Editing a helical minibinder against an HTH gntR-type domain-containing protein

The target is an HTH gntR-type domain-containing protein, and the binder is a 69-residue minibinder.

Target sequence: MSQQSELFGKIDRPRRLPDEIAKNISSAIEAGQLKPGDRLPTEQALSDQFGVARTVVREAISLLKYDGVIQSRRGVGAFIAEVGGRSAFRISPACFEKRKQLAQLLQLRTGVQADASALAATARTSLQLAGIGGFLQEMISAVAQGDNAIERRVDAEFAFYRAITEASGNDYYVEFVGMIESKIAENLRSVAIKNARAAEWGGAVLAEHQTVFDAISARDAEAARGATRTHFERAAQRLIDRADIADL
Starting binder sequence: KAEKLRLGAAIYAIQTNKAFAIFEKKLQEFKESGNPKGYEEMLKIYERLVERSQKILKELYEEIEELEE

Predicted complex (target, then binder):
């Protein structure tokens, strides 16, 4: 029974029935069909509904409890976790499949990165500026080398803005931006490579990065904010346009 | 302190020399292909790269001098 379900999946590694059930329940929560504070059906009811053994359901529930998605109340049952059960900001995989959710994430990214750049312009050391400049050099060199260096260009671009964020002097910006960028890299790297391959070798995007660097070098916080916002707004539009097309 | 900055300057100089080599090769390619517009555009980028690297190294060495006084 469970082996037949896995015959239809594309997997990096086999997905087990408890994982599939946990995902199904998590999706219902994300869709608003199960709300924080709602009582989870009993193990027996879930077993009957999913058509699996109770031991499989119990394992799925354990996964959800471990992740903080549901909570047990002794003598009462299991409930969908309330706001604050686990104070974790999460970017669901569905974000990268829905244009509106992606646009909202990229809007947040734009604002936070622009402010991080403004902070970096004020706080950066000469050593940090040299590090930031080195990634800009890597970007420019990769553009000059063309198609043989597309992945180097994409990686250098990521490293450039990460170095700027680290120069902000604010560990909360580093952590928060890092989480967002990690998720974007995981889900949109192929789109970024397509965009880089389509772009002319030295065009407007490279000039945008140079403007950001020059503002930080000059310690001009408002110029750094504006240049970064301009670049990230344009980058967001390119990602949304390409991702929407690819999903269709 | 000053030693960390000297190491940073050395690392940056190595990265810069690698970038210069790439640009010198690309400039030669444009020259050989008979593309004077591409050559001029690449040369402007290269000149700005040189100028930027000089500014960064200058700032690093000025800070090193202040620490060693």

The effect of each edit is inferred from how a structure prediction model rates the modelled interface, so structures and outcomes alike are computed, not measured.

The first variant carries I22T and E59R, and it is a far poorer predicted binder than the starting design. Ile22, on the binder's first helix, packs against the target's Gln145; Thr22 keeps that contact and adds a hydrogen bond to Ser141. Glu59, on the second helix, forms a salt bridge with the target's Arg124 and packs on Ser126. Arg59 has only a slight contact with Ser126. The likeliest reason for the drop is charge, since a positive side chain cannot pair with Arg124, though the two edits are not separated. The starting design remains the incumbent.

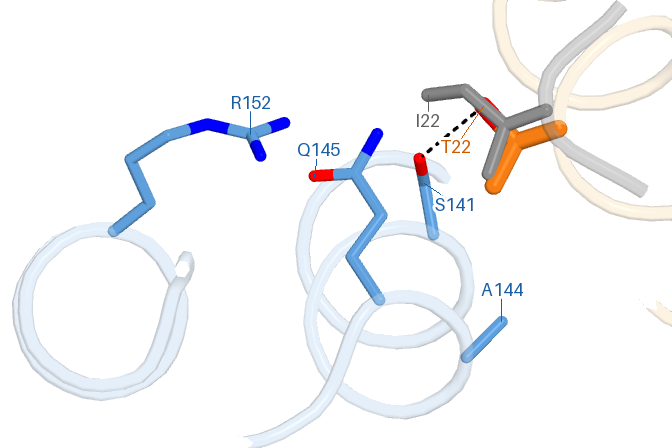
I22T, with the new side chain in orange, the old one in gray and the target's Ser141, Ala144, Gln145 and Arg152 in blue. Throughout, dashed lines are the polar contacts of just the one model drawn; the description keeps to bonds found in a majority of the models.

Next come L5F and R52K, again on the starting design, and together they are predicted to impair binding severely. Leu5 sits near the start of helix 1 and only grazes the target's Ser126 and Leu127. Arg52, on helix 2, packs on Leu136 and Phe213 and hydrogen-bonds to Gln210. The model does not place either new side chain reliably, so the contacts cannot say why the variant fails, or which edit matters more. The incumbent is unchanged.

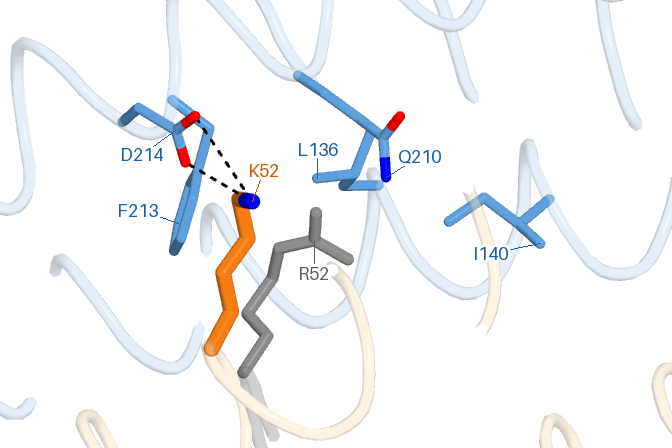
R52K, shown with the target's Leu136, Ile140, Gln210, Phe213 and Asp214.

The third variant combines F23S with R52N, and it is a better predicted binder than the starting design. Phe23, on helix 1, packs on the target's Ile140 and Ala144, while Ser23 makes only slight contact with Ile140. Asn52 gives up Leu136 but keeps both the hydrogen bond to Gln210 and the packing on Phe213. Elsewhere, the binder's Tyr12, Ala19 and Phe30 gain contacts with Gly133, Gln137 and Trp201. Perhaps the smaller side chains let the helices settle closer, but the gain belongs to the pair. Both edits are carried forward in the new incumbent.

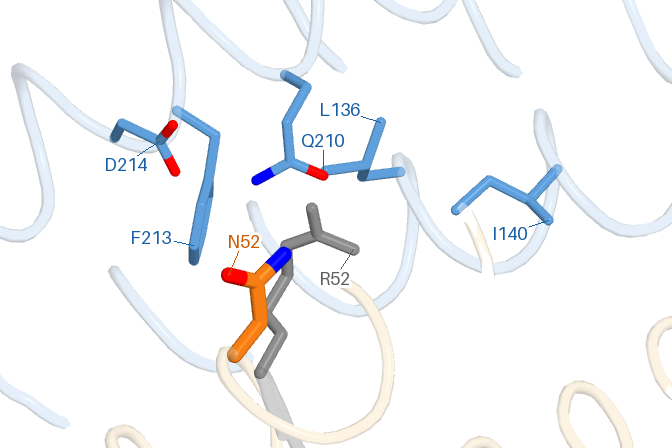
R52N, shown with the target's Leu136, Ile140, Gln210, Phe213 and Asp214.

K26E and I45L are then added to that incumbent, and the result is a far poorer predicted binder. Lys26, on helix 1, packs on the target's Ala144; Glu26 keeps this and gains hydrogen bonds to Ser141 and Gln145. Ile45, on helix 2, packs on Ile140, Trp201 and Leu206, but Leu45 holds only Leu206. The binder's Tyr12 also loses its packing on Gly133, Gly134 and Gln137. Lost hydrophobic packing probably outweighs the new polar contacts, although the share of each edit is unknown. Neither is kept.

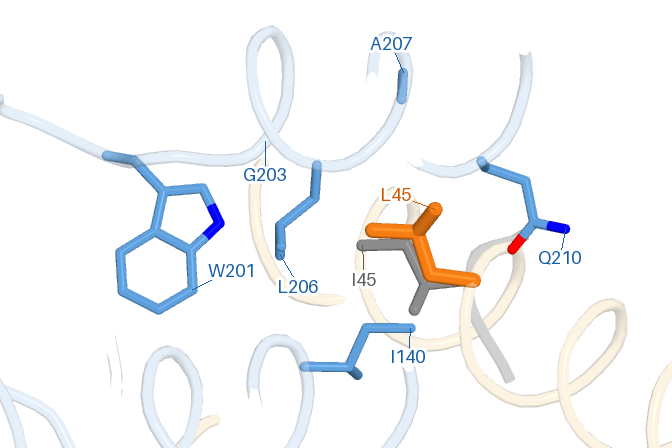
I45L, shown with the target's Ile140, Trp201, Gly203, Leu206, Ala207 and Gln210.

With A19Q and F30L, the incumbent becomes a poorer predicted binder. Ala19, on helix 1, packs on the target's Gln137; the longer Gln19 still does, and it also packs on and hydrogen-bonds to Ser141. Phe30, near the end of the same helix, packs on Trp201, whereas Leu30 has no lasting contact with the target. Losing an aromatic partner for Trp201 is a plausible cause, but Tyr12 also loses its packing on Gly133 and Gly134, and the edits were made together. The incumbent stands.

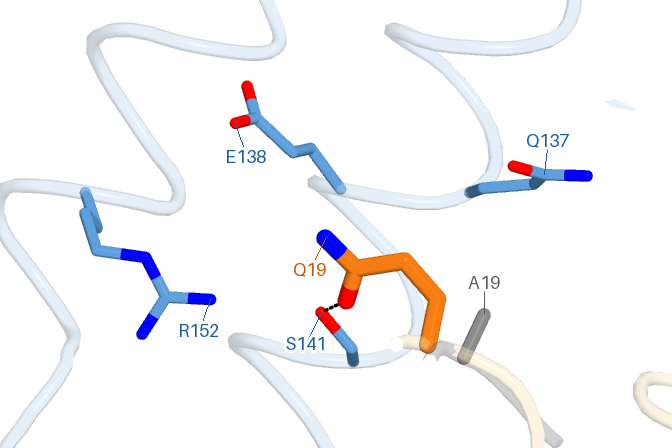
A19Q, shown with the target's Gln137, Glu138, Ser141 and Arg152.

I11Q and T16S, both on helix 1, make a better predicted binder than the incumbent. Residue 11 has no lasting contact with the target either before or after the edit. Residue 16 hydrogen-bonds to the target's Gln137 as Thr and still does as Ser, so the smaller hydroxyl side chain is enough. The new contacts lie elsewhere: the side chain of Gln15 hydrogen-bonds to the backbone of Gly134, and Glu59 adds a salt bridge with Arg219. Tyr12 loses its packing on Gly133 and Gly134. The direct contacts do not explain the gain. Both edits join F23S and R52N in the new incumbent.

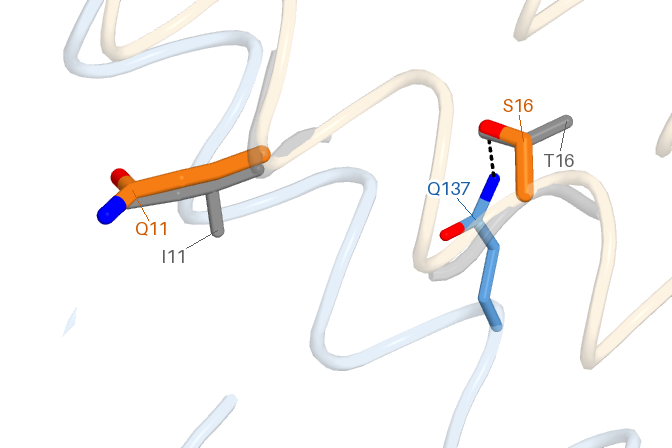
T16S and I11Q, shown with the target's Gln137.

Q15G and K26R leave predicted binding about level with the incumbent. Gln15, on helix 1, packs on the target's Gly134 and hydrogen-bonds to its backbone; Gly15, with no side chain to offer, merely brushes Gln137. Arg26 keeps the packing of Lys26 on Ala144 and adds a hydrogen bond to that residue's backbone. Tyr12 packs on Gly133 and Gly134 again, while Ala19 loses Gln137. Gains and losses may simply offset each other. The incumbent is retained.

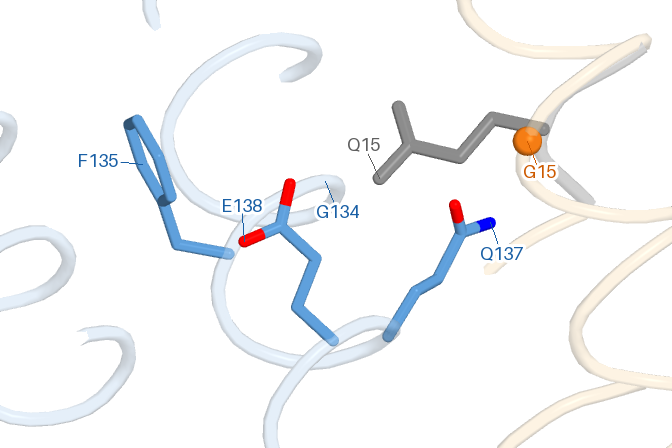
Q15G, shown with the target's Gly134, Phe135, Gln137 and Glu138.

Q15T and N52F give a poorer predicted binder. Thr15 loses both contacts with Gly134 and only skims Gln137. At position 52, on helix 2, Asn hydrogen-bonds to the target's Gln210 and packs on Phe213. Phe52 packs widely, on Gly133, Leu136, Gln137, Ile140 and Phe213, but it cannot make the hydrogen bond. More hydrophobic contact does not bring a better prediction here, perhaps because polar partners are lost at both positions. The incumbent holds.

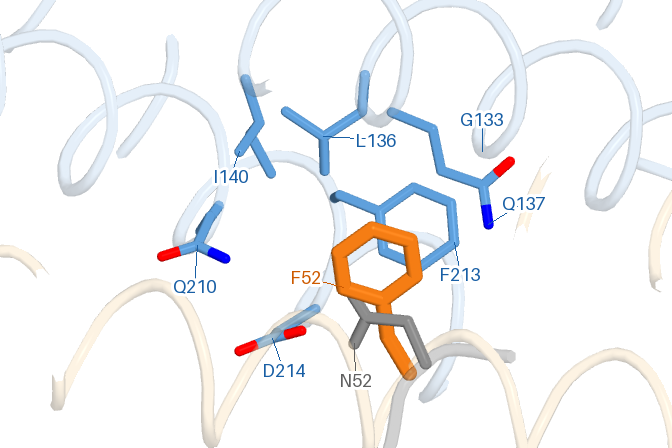
N52F, shown with the target's Gly133, Leu136, Gln137, Ile140, Gln210, Phe213 and Asp214.

Q15M and N52Y are predicted to impair binding by a wide margin. Met15 still packs on the target's Gly134 but loses the hydrogen bond to its backbone. Tyr52 packs on Leu136, Gln210 and Phe213, without the hydrogen bond that Asn52 makes to Gln210. Ala19 and Ile56 also lose their packing on Gln137 and Leu129. As with Phe52, a large aromatic ring replaces a compact polar group, and the lost polar contacts may be part of the cost. Nothing is carried forward.

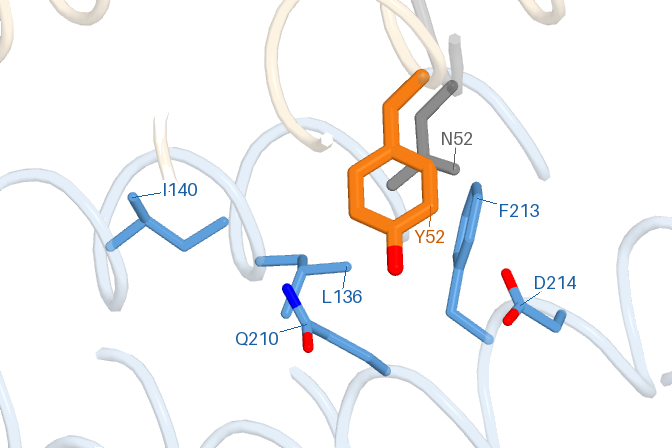
N52Y, shown with the target's Leu136, Ile140, Gln210, Phe213 and Asp214.

G8N and S16L, both on helix 1, produce a far poorer predicted binder. Gly8 lies lightly against the target's Leu127, and Asn8 packs on it more fully. Ser16 hydrogen-bonds to Gln137; Leu16 packs on the same residue but has no polar group in its side chain to bond with it. Nearby, Lys4, Tyr12 and Gln15 lose contacts with Leu127, Ala130 and Gly134. A greasy side chain facing a polar glutamine is a likely weakness, though Asn8 may contribute. The incumbent stays.

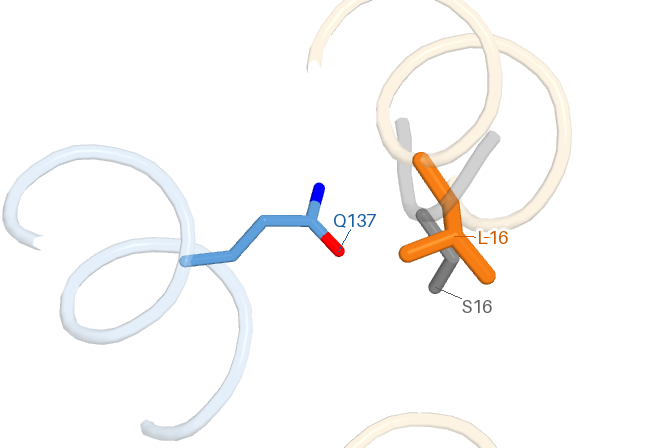
S16L, shown with the target's Gln137.

A19E and E59K together make the incumbent a far poorer predicted binder. Glu19 gains a hydrogen bond to the target's Ser141 and a salt bridge with Arg152, but it also sits near Glu138, which has the same charge. Lys59 gives up the salt bridges that Glu59 makes with Arg124 and Arg219, and lies close to Arg124. Tyr12 loses its contacts with Gln137. Like charges at both positions probably hurt, and the variant cannot say which hurts more. Both edits are dropped.

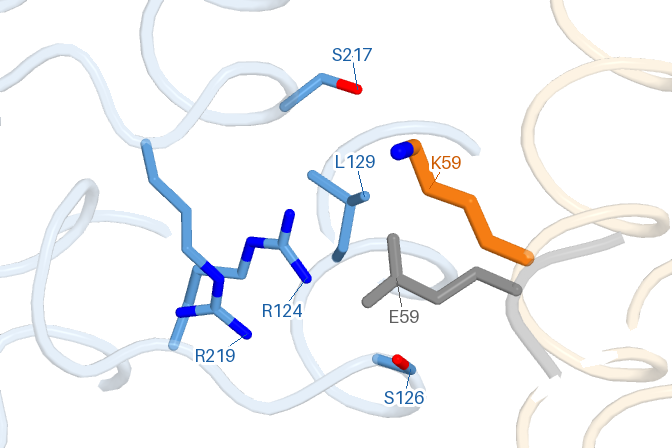
E59K, shown with the target's Arg124, Ser126, Leu129, Ser217 and Arg219.

A19Q returns, this time with L60T, and the variant is predicted to bind far less well than the incumbent. Ala19 packs on the target's Gln137, and Leu60, toward the end of helix 2, packs on Ser126 and Leu127. Neither replacement is placed with any confidence, so there are no new contacts to interpret. Thr60 is smaller and more polar than Leu, which may suit Leu127 less, but that remains a guess. The incumbent is unchanged.

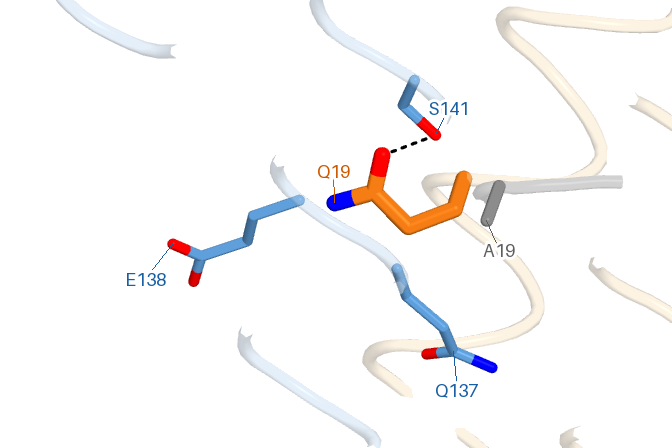
A19Q, shown with the target's Gln137, Glu138 and Ser141.

S16L is tried again, now beside E59P, and the result is a much poorer predicted binder. Leu16 once more packs on the target's Gln137 without the hydrogen bond, and Gln15 loses Gly134. Pro59 keeps only a faint contact with Ser126 and has no charge to offer Arg124 or Arg219. Proline also tends to disrupt helices, and position 59 is within one. New contacts from Lys26 and Lys55 to Gln145 and Asp214 do not make up for this. The incumbent survives.

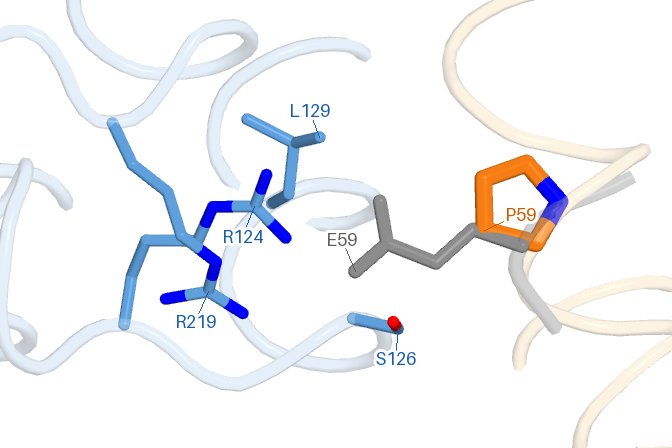
E59P, shown with the target's Arg124, Ser126, Leu129 and Arg219.

R48S and K55Q, both on helix 2, leave predicted binding essentially unchanged. Arg48 packs on the target's Gln210 and forms a salt bridge with Asp214; Ser48 keeps the packing but loses the salt bridge. Residue 55 makes only marginal contact with Ser217, as Lys or as Gln. The salt bridge to Asp214 therefore seems to add little to the prediction, unless K55Q hides a cost. The incumbent is kept.

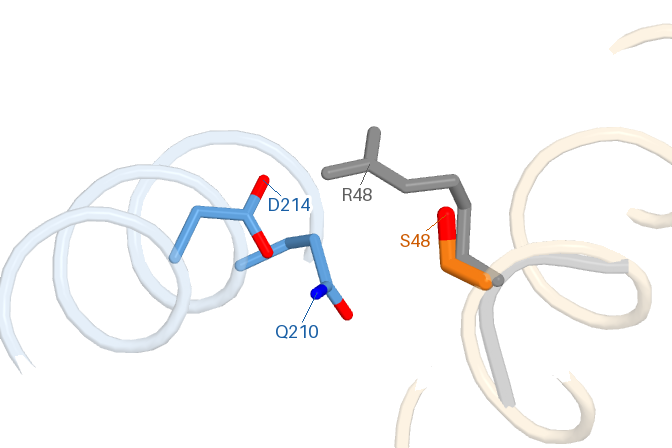
R48S, shown with the target's Gln210 and Asp214.

R48H and I56T also come out about even with the incumbent. His48 packs on the target's Gln210 and Asp214 and hydrogen-bonds to Asp214, so a polar link replaces the salt bridge. Ile56, on helix 2, packs on Leu129, Ala130 and Phe213; the smaller Thr56 gives up Phe213. Asn52 loses its hydrogen bond to Gln210, while Tyr12 and Ile45 gain contacts with Gly133 and Gly203. These shifts may balance out. Neither edit is adopted.

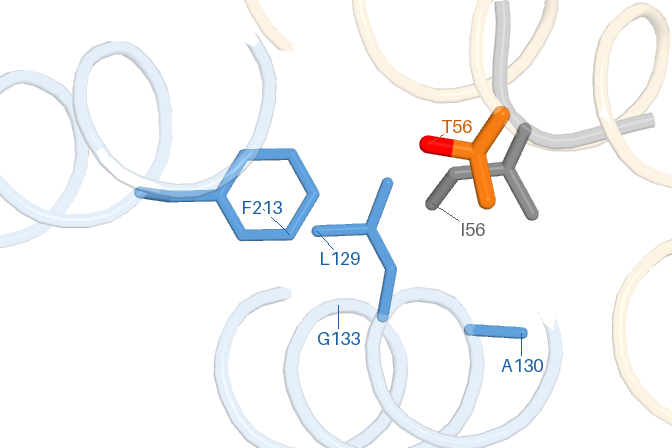
I56T, shown with the target's Leu129, Ala130, Gly133 and Phe213.

The overall best is therefore the starting design plus F23S, R52N, I11Q and T16S, a better predicted binder than the start.

Final binder sequence: KAEKLRLGAAQYAIQSNKAFAISEKKLQEFKESGNPKGYEEMLKIYERLVENSQKILKELYEEIEELEE

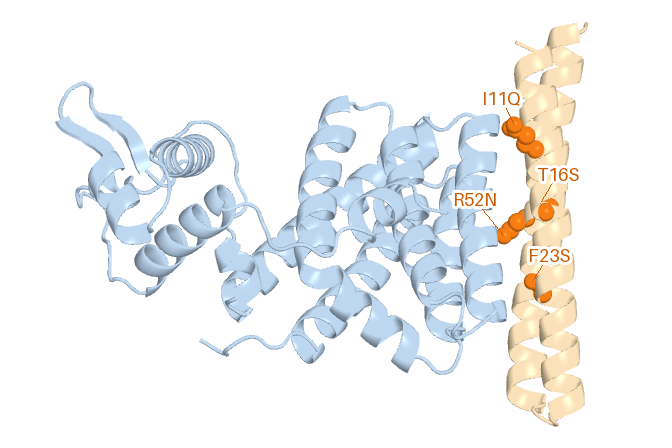
The whole final complex, with the target in pale blue, the binder in pale orange and the side chains that differ from the start as orange spheres.

The predictions favor a binder that meets this target with two helices, each matching polar to polar and greasy to greasy. On helix 1, position 16 wants a small hydroxyl side chain for Gln137, and both variants with Leu there fall far behind. Position 19 favors small Ala: Gln and Glu appear only in losing variants, always beside another edit. On helix 2, Asn52 suits Gln210 and Phe213, while Lys, Phe and Tyr there all come with losses. Glu59 answers Arg124 and Arg219, so avoid positive residues or proline at that position. Hydrophobic Ile45 and Leu60, along with aromatic Phe30, look worth keeping for Ile140, Leu206, Leu127 and Trp201, though their replacements were never tested alone. Positions 48 and 56 appear more forgiving, as does Gln15 when Gly replaces it alongside K26R. Above all, added contacts are no guarantee: several variants gain them and are still predicted to bind less well.